Researcher: The target is a bacterial SnoaL-like polyketide cyclase.

Target sequence: MSTPSPRADLDARTPEQVLDEHLRLSRTGTLDEDLVRNFSPDLVVLTGDGVHRGHAGMRDLAARLRRELPGMEFTYKATVVSGHMAFLEWSTTARNGARVDDGTDSYWIEGGRIVAQTIHYTVIPPQS

Starting binder: MTVEEVFGLEEVEEFVKDLAKTPEGKRLLRRMAKYFKEELKHLEESDPEEVEKYDRVFKKYLSQ

In silico complex, binder last:
């Protein structure tokens, strides 16, 4: 019997394993690697601005975040995983002093991939 | 796409119920509840009454 394909190995991961890798790659990896390994091509992301779909939607959101918060690094304040769902509390400070104190994400994780996510954060501009 | 197709109500309730067992879990639920409902409203086929079912789940377990 042949060994499982790399895709089958990814599909078998638990929600906790998926979230852990996603958070690691968000800090130390690339967006391309993170999307391929951890996000469904059919992903739905909900924000205060509306609905964002697939890997292209996530790329747009990531680009926006980087423009709003140049040089940012995530601080993960809390994570919880239970069943198919996860919740993340995060913050960041950008190089220019802009910051987020209220970052929150919810996730639906199934078949070794994030298939739905909500994202909320408020950018506090630099103090003058 | 409907709210249920994205976040199943039964599964959300189990998640909320599980987190509500501890004070730290309840703290996280209050953070989640603050915005989860608002984001769900963006789904094309969302029904305000359906979205309110999710809000009631949060309220049920946060009041205990």
């Amino acid at each position: 019997m042949s060994t499982p394909s790399p895709r089958a190995d990814l599909d078998a991961r638990t929600p906790e394993q998926v979230l852990d890798e996603h958070l690691r790659l968000s800090r130390t990896g690339t967006l391309d690697e993170d999307l391929v390994r951890n996000f469904s091509p059919d992903l739905v992301v909900l924000t205060g601005d509306g609905v964002h779909r697939g890997h292209a939607g996530m790329r747009d959101l990531a680009a926006r975040l980087r423009r709003e918060l140049p040089g940012m690094e995530f601080t993960y304040k809390a994570t919880v995983v239970s069943g198919h769902m996860a919740f993340l509390e995060w913050s960041t400070t950008a190089r220019n002093g802009a910051r987020v104190d209220d970052g929150t994400d919810s996730y639906w994780i199934e078949g070794g991939r994030i298939v739905a996510q909500t994202i909320h954060y408020t950018v506090i501009p630099p103090q003058s | 796409m409907t709210v249920e197709e994205v976040f199943g109500l039964e599964e959300v309730e189990e998640f909320v119920k599980d987190l509500a067992k501890t004070p730290e879990g309840k703290r996280l639920l209050r953070r989640m509840a603050k915005y989860f409902k608002e984001e769900l409203k963006h789904l094309e086929e969302s029904d305000p009454e359906e979205v309110e079912k999710y809000d009631r789940v949060f309220k049920k377990y946060l009041s205990q």

Modeller: All the structures and binding outcomes here come from computation, not measurement.

Researcher: The first round changes the binder by F15M, R27N, L28F and F36I. Is that an upgrade?

Modeller: No, a large predicted downgrade. Originally, F15 lies against the target's S82, M85, A86 and F87, R27 forms a salt bridge with its E89, L28 meets its A78, V80 and F87, and F36 covers its S106 and T118. The variant cannot be placed reliably, so no single mutation can be blamed.

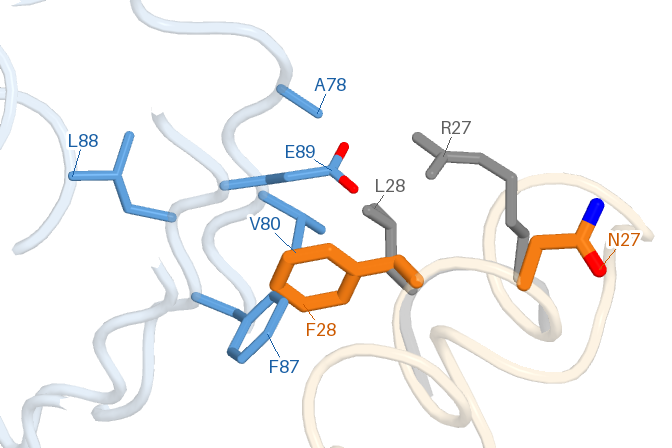
L28F and R27N, overlaid on the earlier pose near target V80, F87 and E89, with old side chains gray, new ones orange and target residues blue. The close-ups each come from a single predicted structure, whose polar contacts are dashed; the text follows the consensus of the predictions, so the two can differ.

Researcher: Would F36Q alone improve on the starting design?

Modeller: No, it is a big step backward in the predictions. In the binder's second helix, glutamine only grazes target S106 and T118, where phenylalanine sat firmly. That patch seems to need a broad nonpolar side chain, despite its hydroxyl groups.

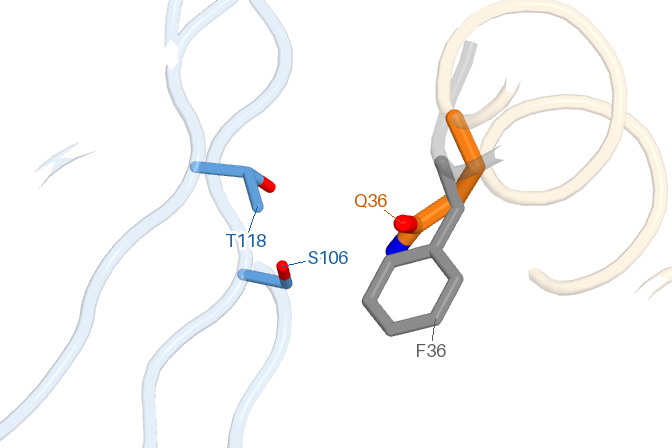
F36Q beside target S106 and T118.

Researcher: After F7E, E11M, F15K and M32Q, how well does it bind?

Modeller: Probably far less well. Beforehand, loop residue F7 nestles among the target's M85, W108, A116, Q117 and T118, E11 leans on its W108, and F15 and M32 both reach its F87. No dependable complex emerges afterward. Making three hydrophobic contact residues charged or polar is a plausible cause.

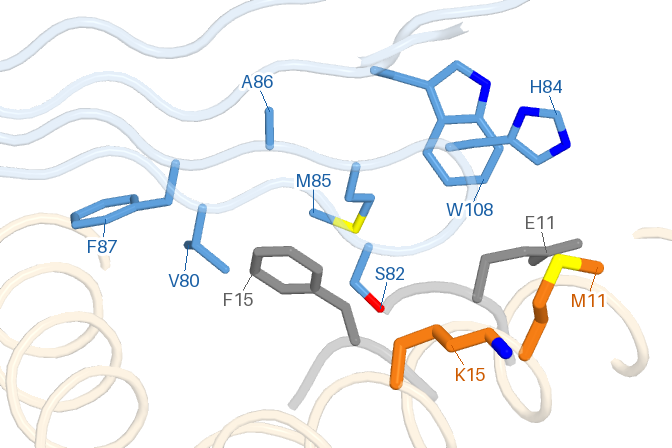
F15K and E11M, overlaid on the earlier pose near target M85, F87 and W108.

Researcher: Is G8P an upgrade?

Modeller: Yes, a predicted upgrade, and it becomes the working design. Glycine in this binder loop hardly reaches target W108, whereas proline rests against it. Binder F15 also gains target V80. Proline likely helps by offering the tryptophan a nonpolar ring, and perhaps by stiffening the loop.

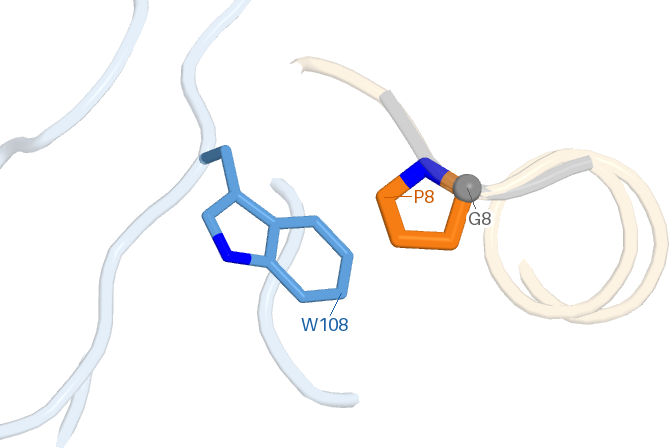
G8P beside target W108.

Researcher: Does L19Y improve on the working design?

Modeller: No, it is predicted to be much worse. Leucine, in the first helix, touches target V80. Tyrosine keeps that, adds target S82 and hydrogen-bonds to the backbone of target V81. However, binder F15 and R31 lose target F87, and binder L28 loses V80. The bigger ring appears to disrupt its neighbours' fit.

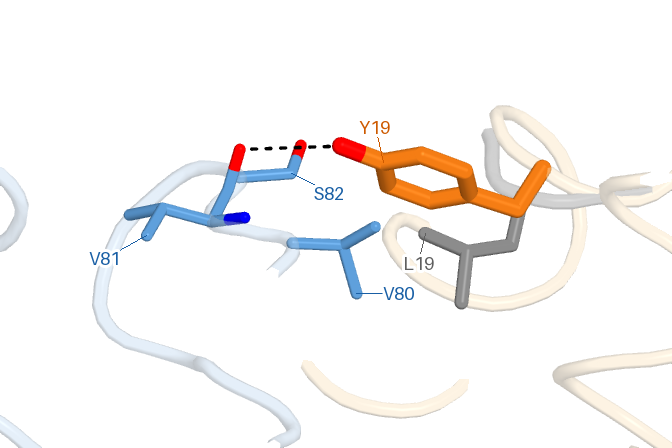
L19Y beside target V80, V81 and S82.

Researcher: How does it bind after L43I?

Modeller: Probably about as well as before, so leucine stays. Either side chain reaches target L46 from the loop after the second helix, suggesting that this hydrophobic contact tolerates different branching.

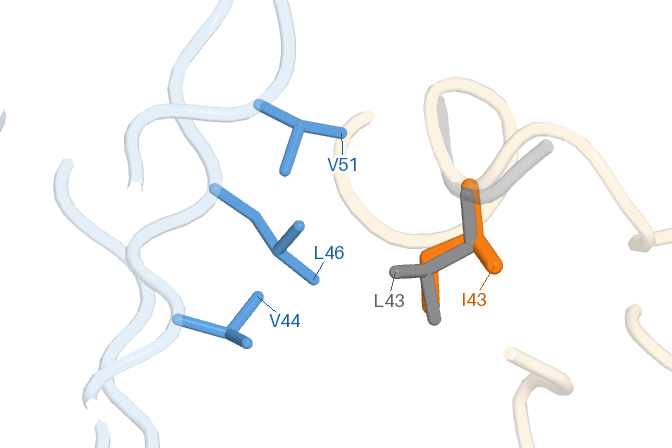
L43I near target V44, L46 and V51.

Researcher: Is H42Q an upgrade?

Modeller: Yes, by the prediction, and it joins the working design. Histidine hydrogen-bonds to the backbone of target T47 and G48 and touches G48 and G50. Glutamine keeps only G50, but binder E39 gains a hydrogen bond to target T118, and binder D18 sits closer against target S82. The benefit may be indirect, since position 42's own contacts don't explain it.

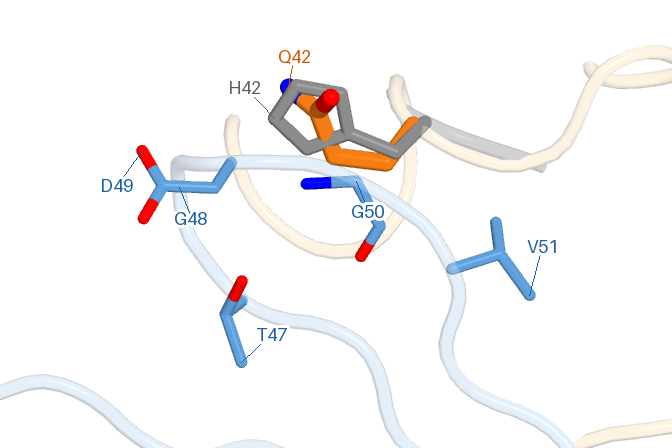
H42Q beside the target stretch from T47 to V51.

Researcher: Would P8M, E11L, D18L and Y35H together be an improvement?

Modeller: No, a large step backward is predicted. In the working design, P8 and E11 lie against target W108, D18 hydrogen-bonds to target S82, and Y35 to target H120. The variant has no trustworthy placement, leaving it unclear which change does the damage.

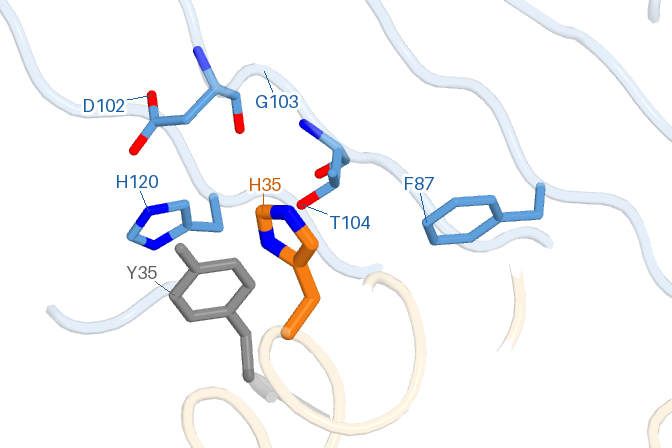
Y35H, overlaid on the earlier pose near target F87, T104 and H120.

Researcher: And how does it bind after E11K, D18M, L28Y and Q42H?

Modeller: Probably less well. K11 still touches target W108, and Y28 keeps the leucine's partners, target A78, V80 and F87. H42 recovers its backbone hydrogen bonds. M18 trades the hydrogen bond with target S82 for contact with V80, while binder R31 loses target F87. Undoing H42Q may contribute, but the effects cannot be separated.

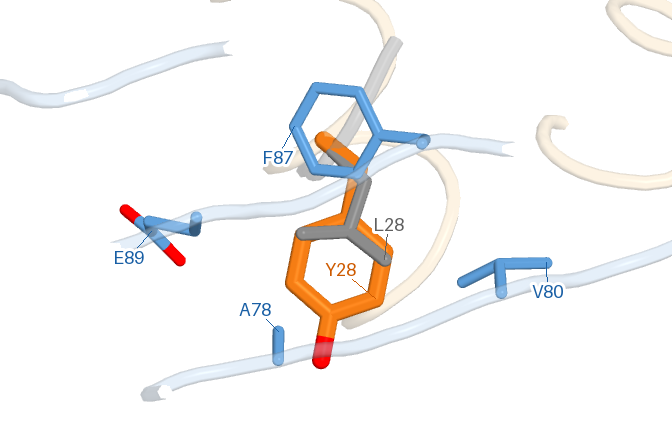
L28Y among target A78, V80, F87 and E89.

Researcher: Is F15Q an upgrade?

Modeller: No, a severe predicted downgrade. From the first helix, phenylalanine spans the target's V80, S82, M85, A86 and F87. Glutamine keeps S82 and M85 and shifts toward G83 and W108, abandoning the rest. Binder F7 also loses target Y107 and Q117. A polar amide seems a poor substitute for a ring on this largely hydrophobic surface.

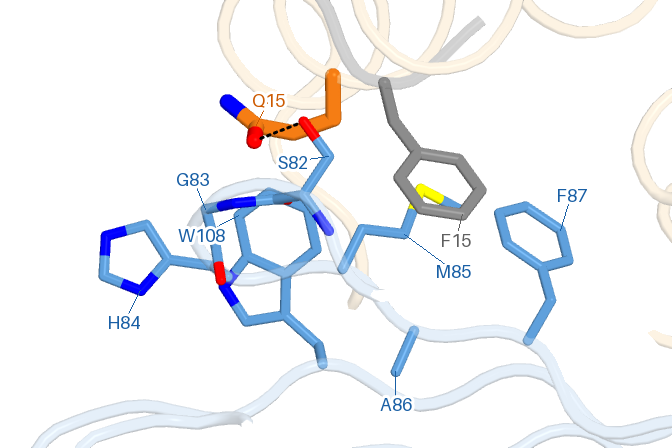
F15Q near target S82, M85, F87 and W108.

Researcher: Does E39Q improve on the working design?

Modeller: No, the two are predicted to be roughly equal, so it is not kept. Both side chains touch target L46, T47 and T118 and hydrogen-bond to T118. Glutamine's amide can also donate a hydrogen bond, and it adds one to the backbone of target I119, without evident benefit.

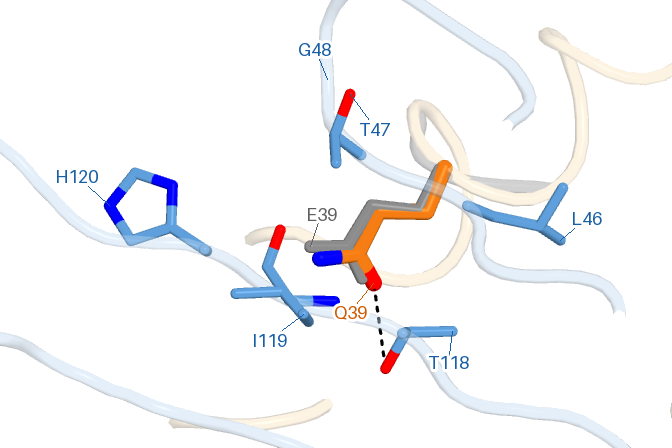
E39Q near target L46, T47, T118 and I119.

Researcher: After R31K, E38D, E39Q and K41R, how well does it bind?

Modeller: Probably about as well, and the working design stands. Like arginine, K31 touches target F87, E89 and T104 and forms a salt bridge with E89. It adds another with target D102 and avoids arginine's proximity to the positive target K77. Q39 bonds to I119 again but loses target L46 and T47. Binder positions 38 and 41 have no lasting target contact before or after.

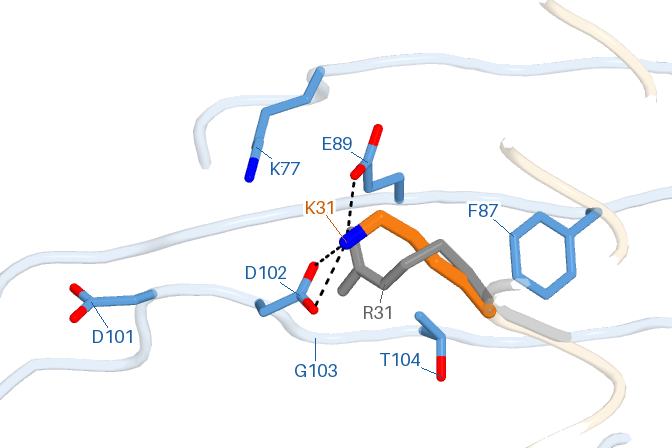
R31K near target K77, F87, E89 and D102.

Researcher: Is R31S an upgrade?

Modeller: No, more of a predicted sidegrade, so it is set aside. Serine still touches target F87 and replaces the E89 salt bridge with a hydrogen bond, while losing target T104. Either the positive charge matters little, or relief from repulsion by target K77 offsets its loss.

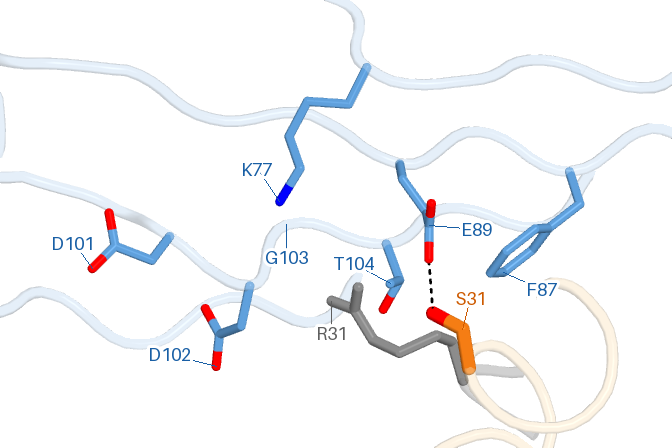
R31S near target K77, F87, E89 and T104.

Researcher: Would E11G, R31K, E39Q and S46A be an improvement?

Modeller: Yes, a predicted improvement, and all four enter the working design. K31 again pairs with target E89 and D102, and Q39 bonds to target T118 and I119. G11 only brushes target M85 and W108, giving up glutamate's firmer W108 contact. Binder residue 46 has no stable contact either way, while binder V6 gains target V44. R31K and E39Q brought no gain in their earlier combination, so E11G or S46A may matter, but neither is isolated and the contacts don't settle it.

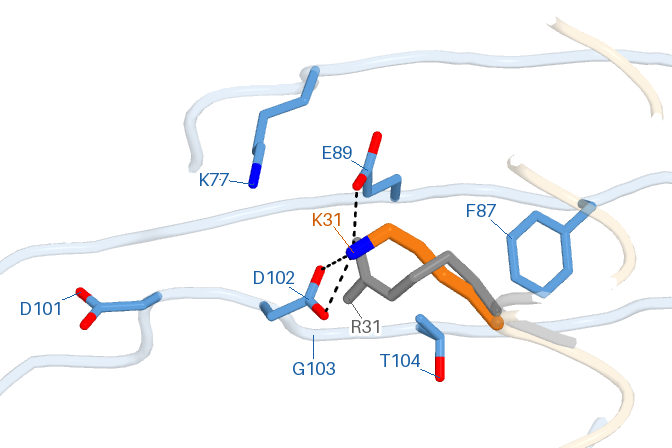
R31K near target F87, E89, D102 and T104.

Researcher: How does it bind after D18E?

Modeller: Probably much as before, and aspartate stays. The longer glutamate still touches target S82 but loses the hydrogen bond, which suggests that bond contributes little.

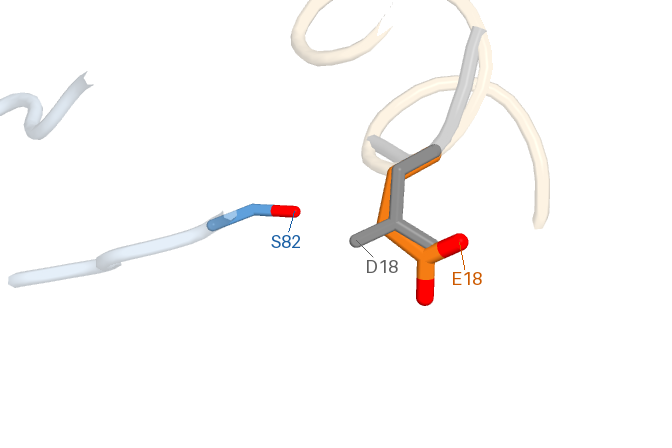
D18E beside target S82.

Researcher: Is R27K an upgrade?

Modeller: No, a sidegrade in the predictions, so arginine remains. Lysine loses the salt bridge with target E89 and finds no regular partner, and binder K31 loses target D102. Both pairings seem dispensable, perhaps because water competes for these charges.

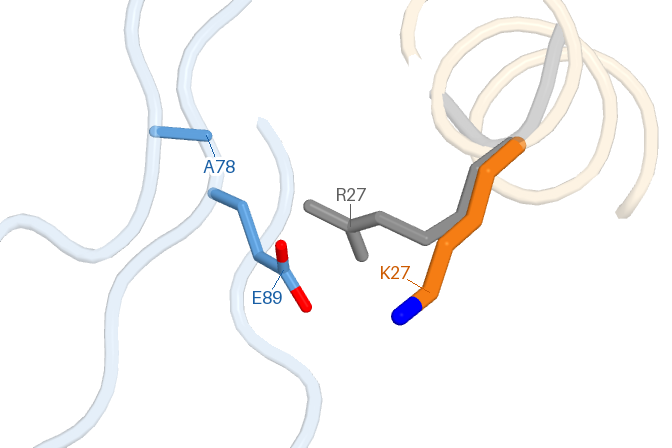
R27K near target A78 and E89.

Researcher: Does E24P improve on the working design?

Modeller: No, it is predicted to be about equal and is left out. Glutamate just skims target A78, and proline makes no sustained contact. Proline often disrupts helices, but may be tolerated this early in the second helix.

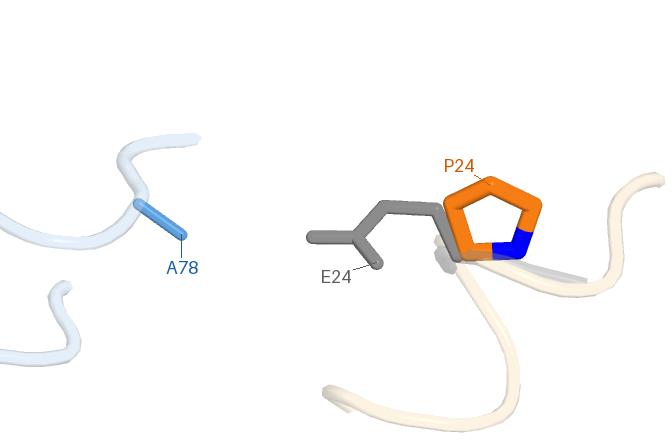
E24P near target A78.

Researcher: After F7G, L28Y, Y35L and Q42G, how well does it bind?

Modeller: Probably far less well. G7 retains only a glancing contact with target W108 where phenylalanine filled a broad patch. Y28 keeps the leucine's partners. L35 still touches target H120 and adds T104, but loses the hydrogen bond, and G42 lets go of target G48, D49 and G50. Removing the F7 ring is a likely contributor, though it is not tested alone.

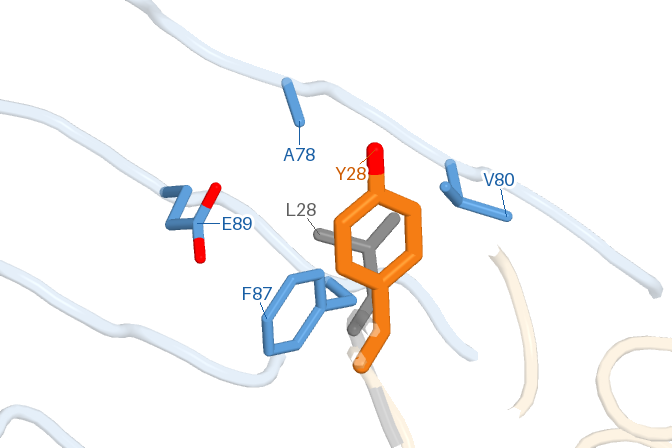
L28Y among target A78, V80, F87 and E89.

Researcher: Is the combination F7K, E24D, L28F and K31L an upgrade?

Modeller: No, a large predicted downgrade, with no credible bound arrangement. K7 introduces a charge where phenylalanine meets target M85 and W108, F28 adds bulk where leucine meets target V80 and F87, and L31 cannot form lysine's salt bridges. Position 24 had little contact to lose. Their individual shares are unknown.

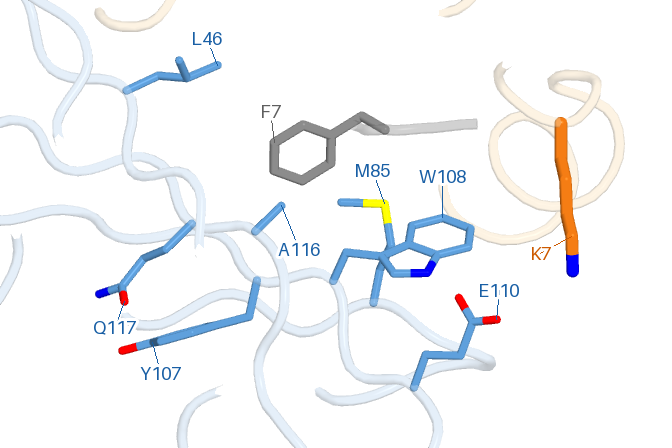
F7K, overlaid on the earlier pose near target M85, W108, A116 and Q117.

Researcher: Which design comes out best overall?

Modeller: The one carrying G8P, E11G, R31K, E39Q, H42Q and S46A. It is predicted to bind far better than the start, with a confidently modelled interface.

Its sequence: MTVEEVFPLEGVEEFVKDLAKTPEGKRLLRKMAKYFKEQLKQLEEADPEEVEKYDRVFKKYLSQ

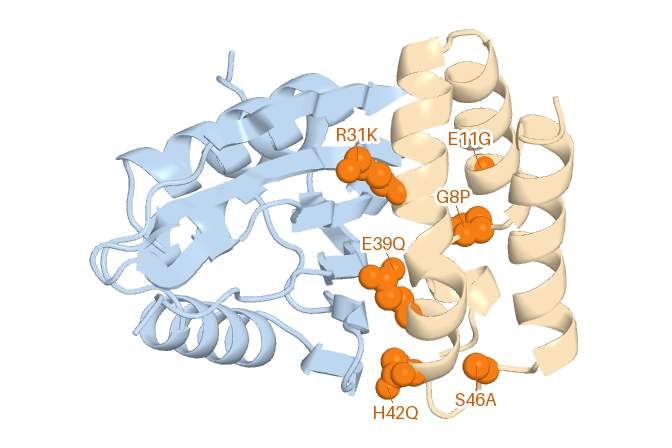
The final complex, with the target pale blue, the binder pale orange and side chains that differ from the start as orange spheres.

Researcher: What does this target want from a binder?

Modeller: The predictions favor nonpolar coverage of its strands. The clearest cases are binder F15, over target V80, M85 and F87, and binder F36, at target T118, where glutamine alone is very costly. They also favor proline at binder position 8 against target W108, and leucine over bulkier tyrosine at 19. Binder F7 and L28 look worth keeping, since every variant replacing either fares worse, although always with other mutations. Binder M32 and Y35 complete the surface, at target F87 and H120.

Around that core, the predictions prefer glutamine to histidine at binder position 42, beside target G50. They accept glutamate or glutamine at 39, leucine or isoleucine at 43, and some variation at 18, 24, 27 and 31. Avoid making the hydrophobic anchors polar, crowding the region around target V80, or assuming that an extra hydrogen bond or salt bridge will improve predicted binding.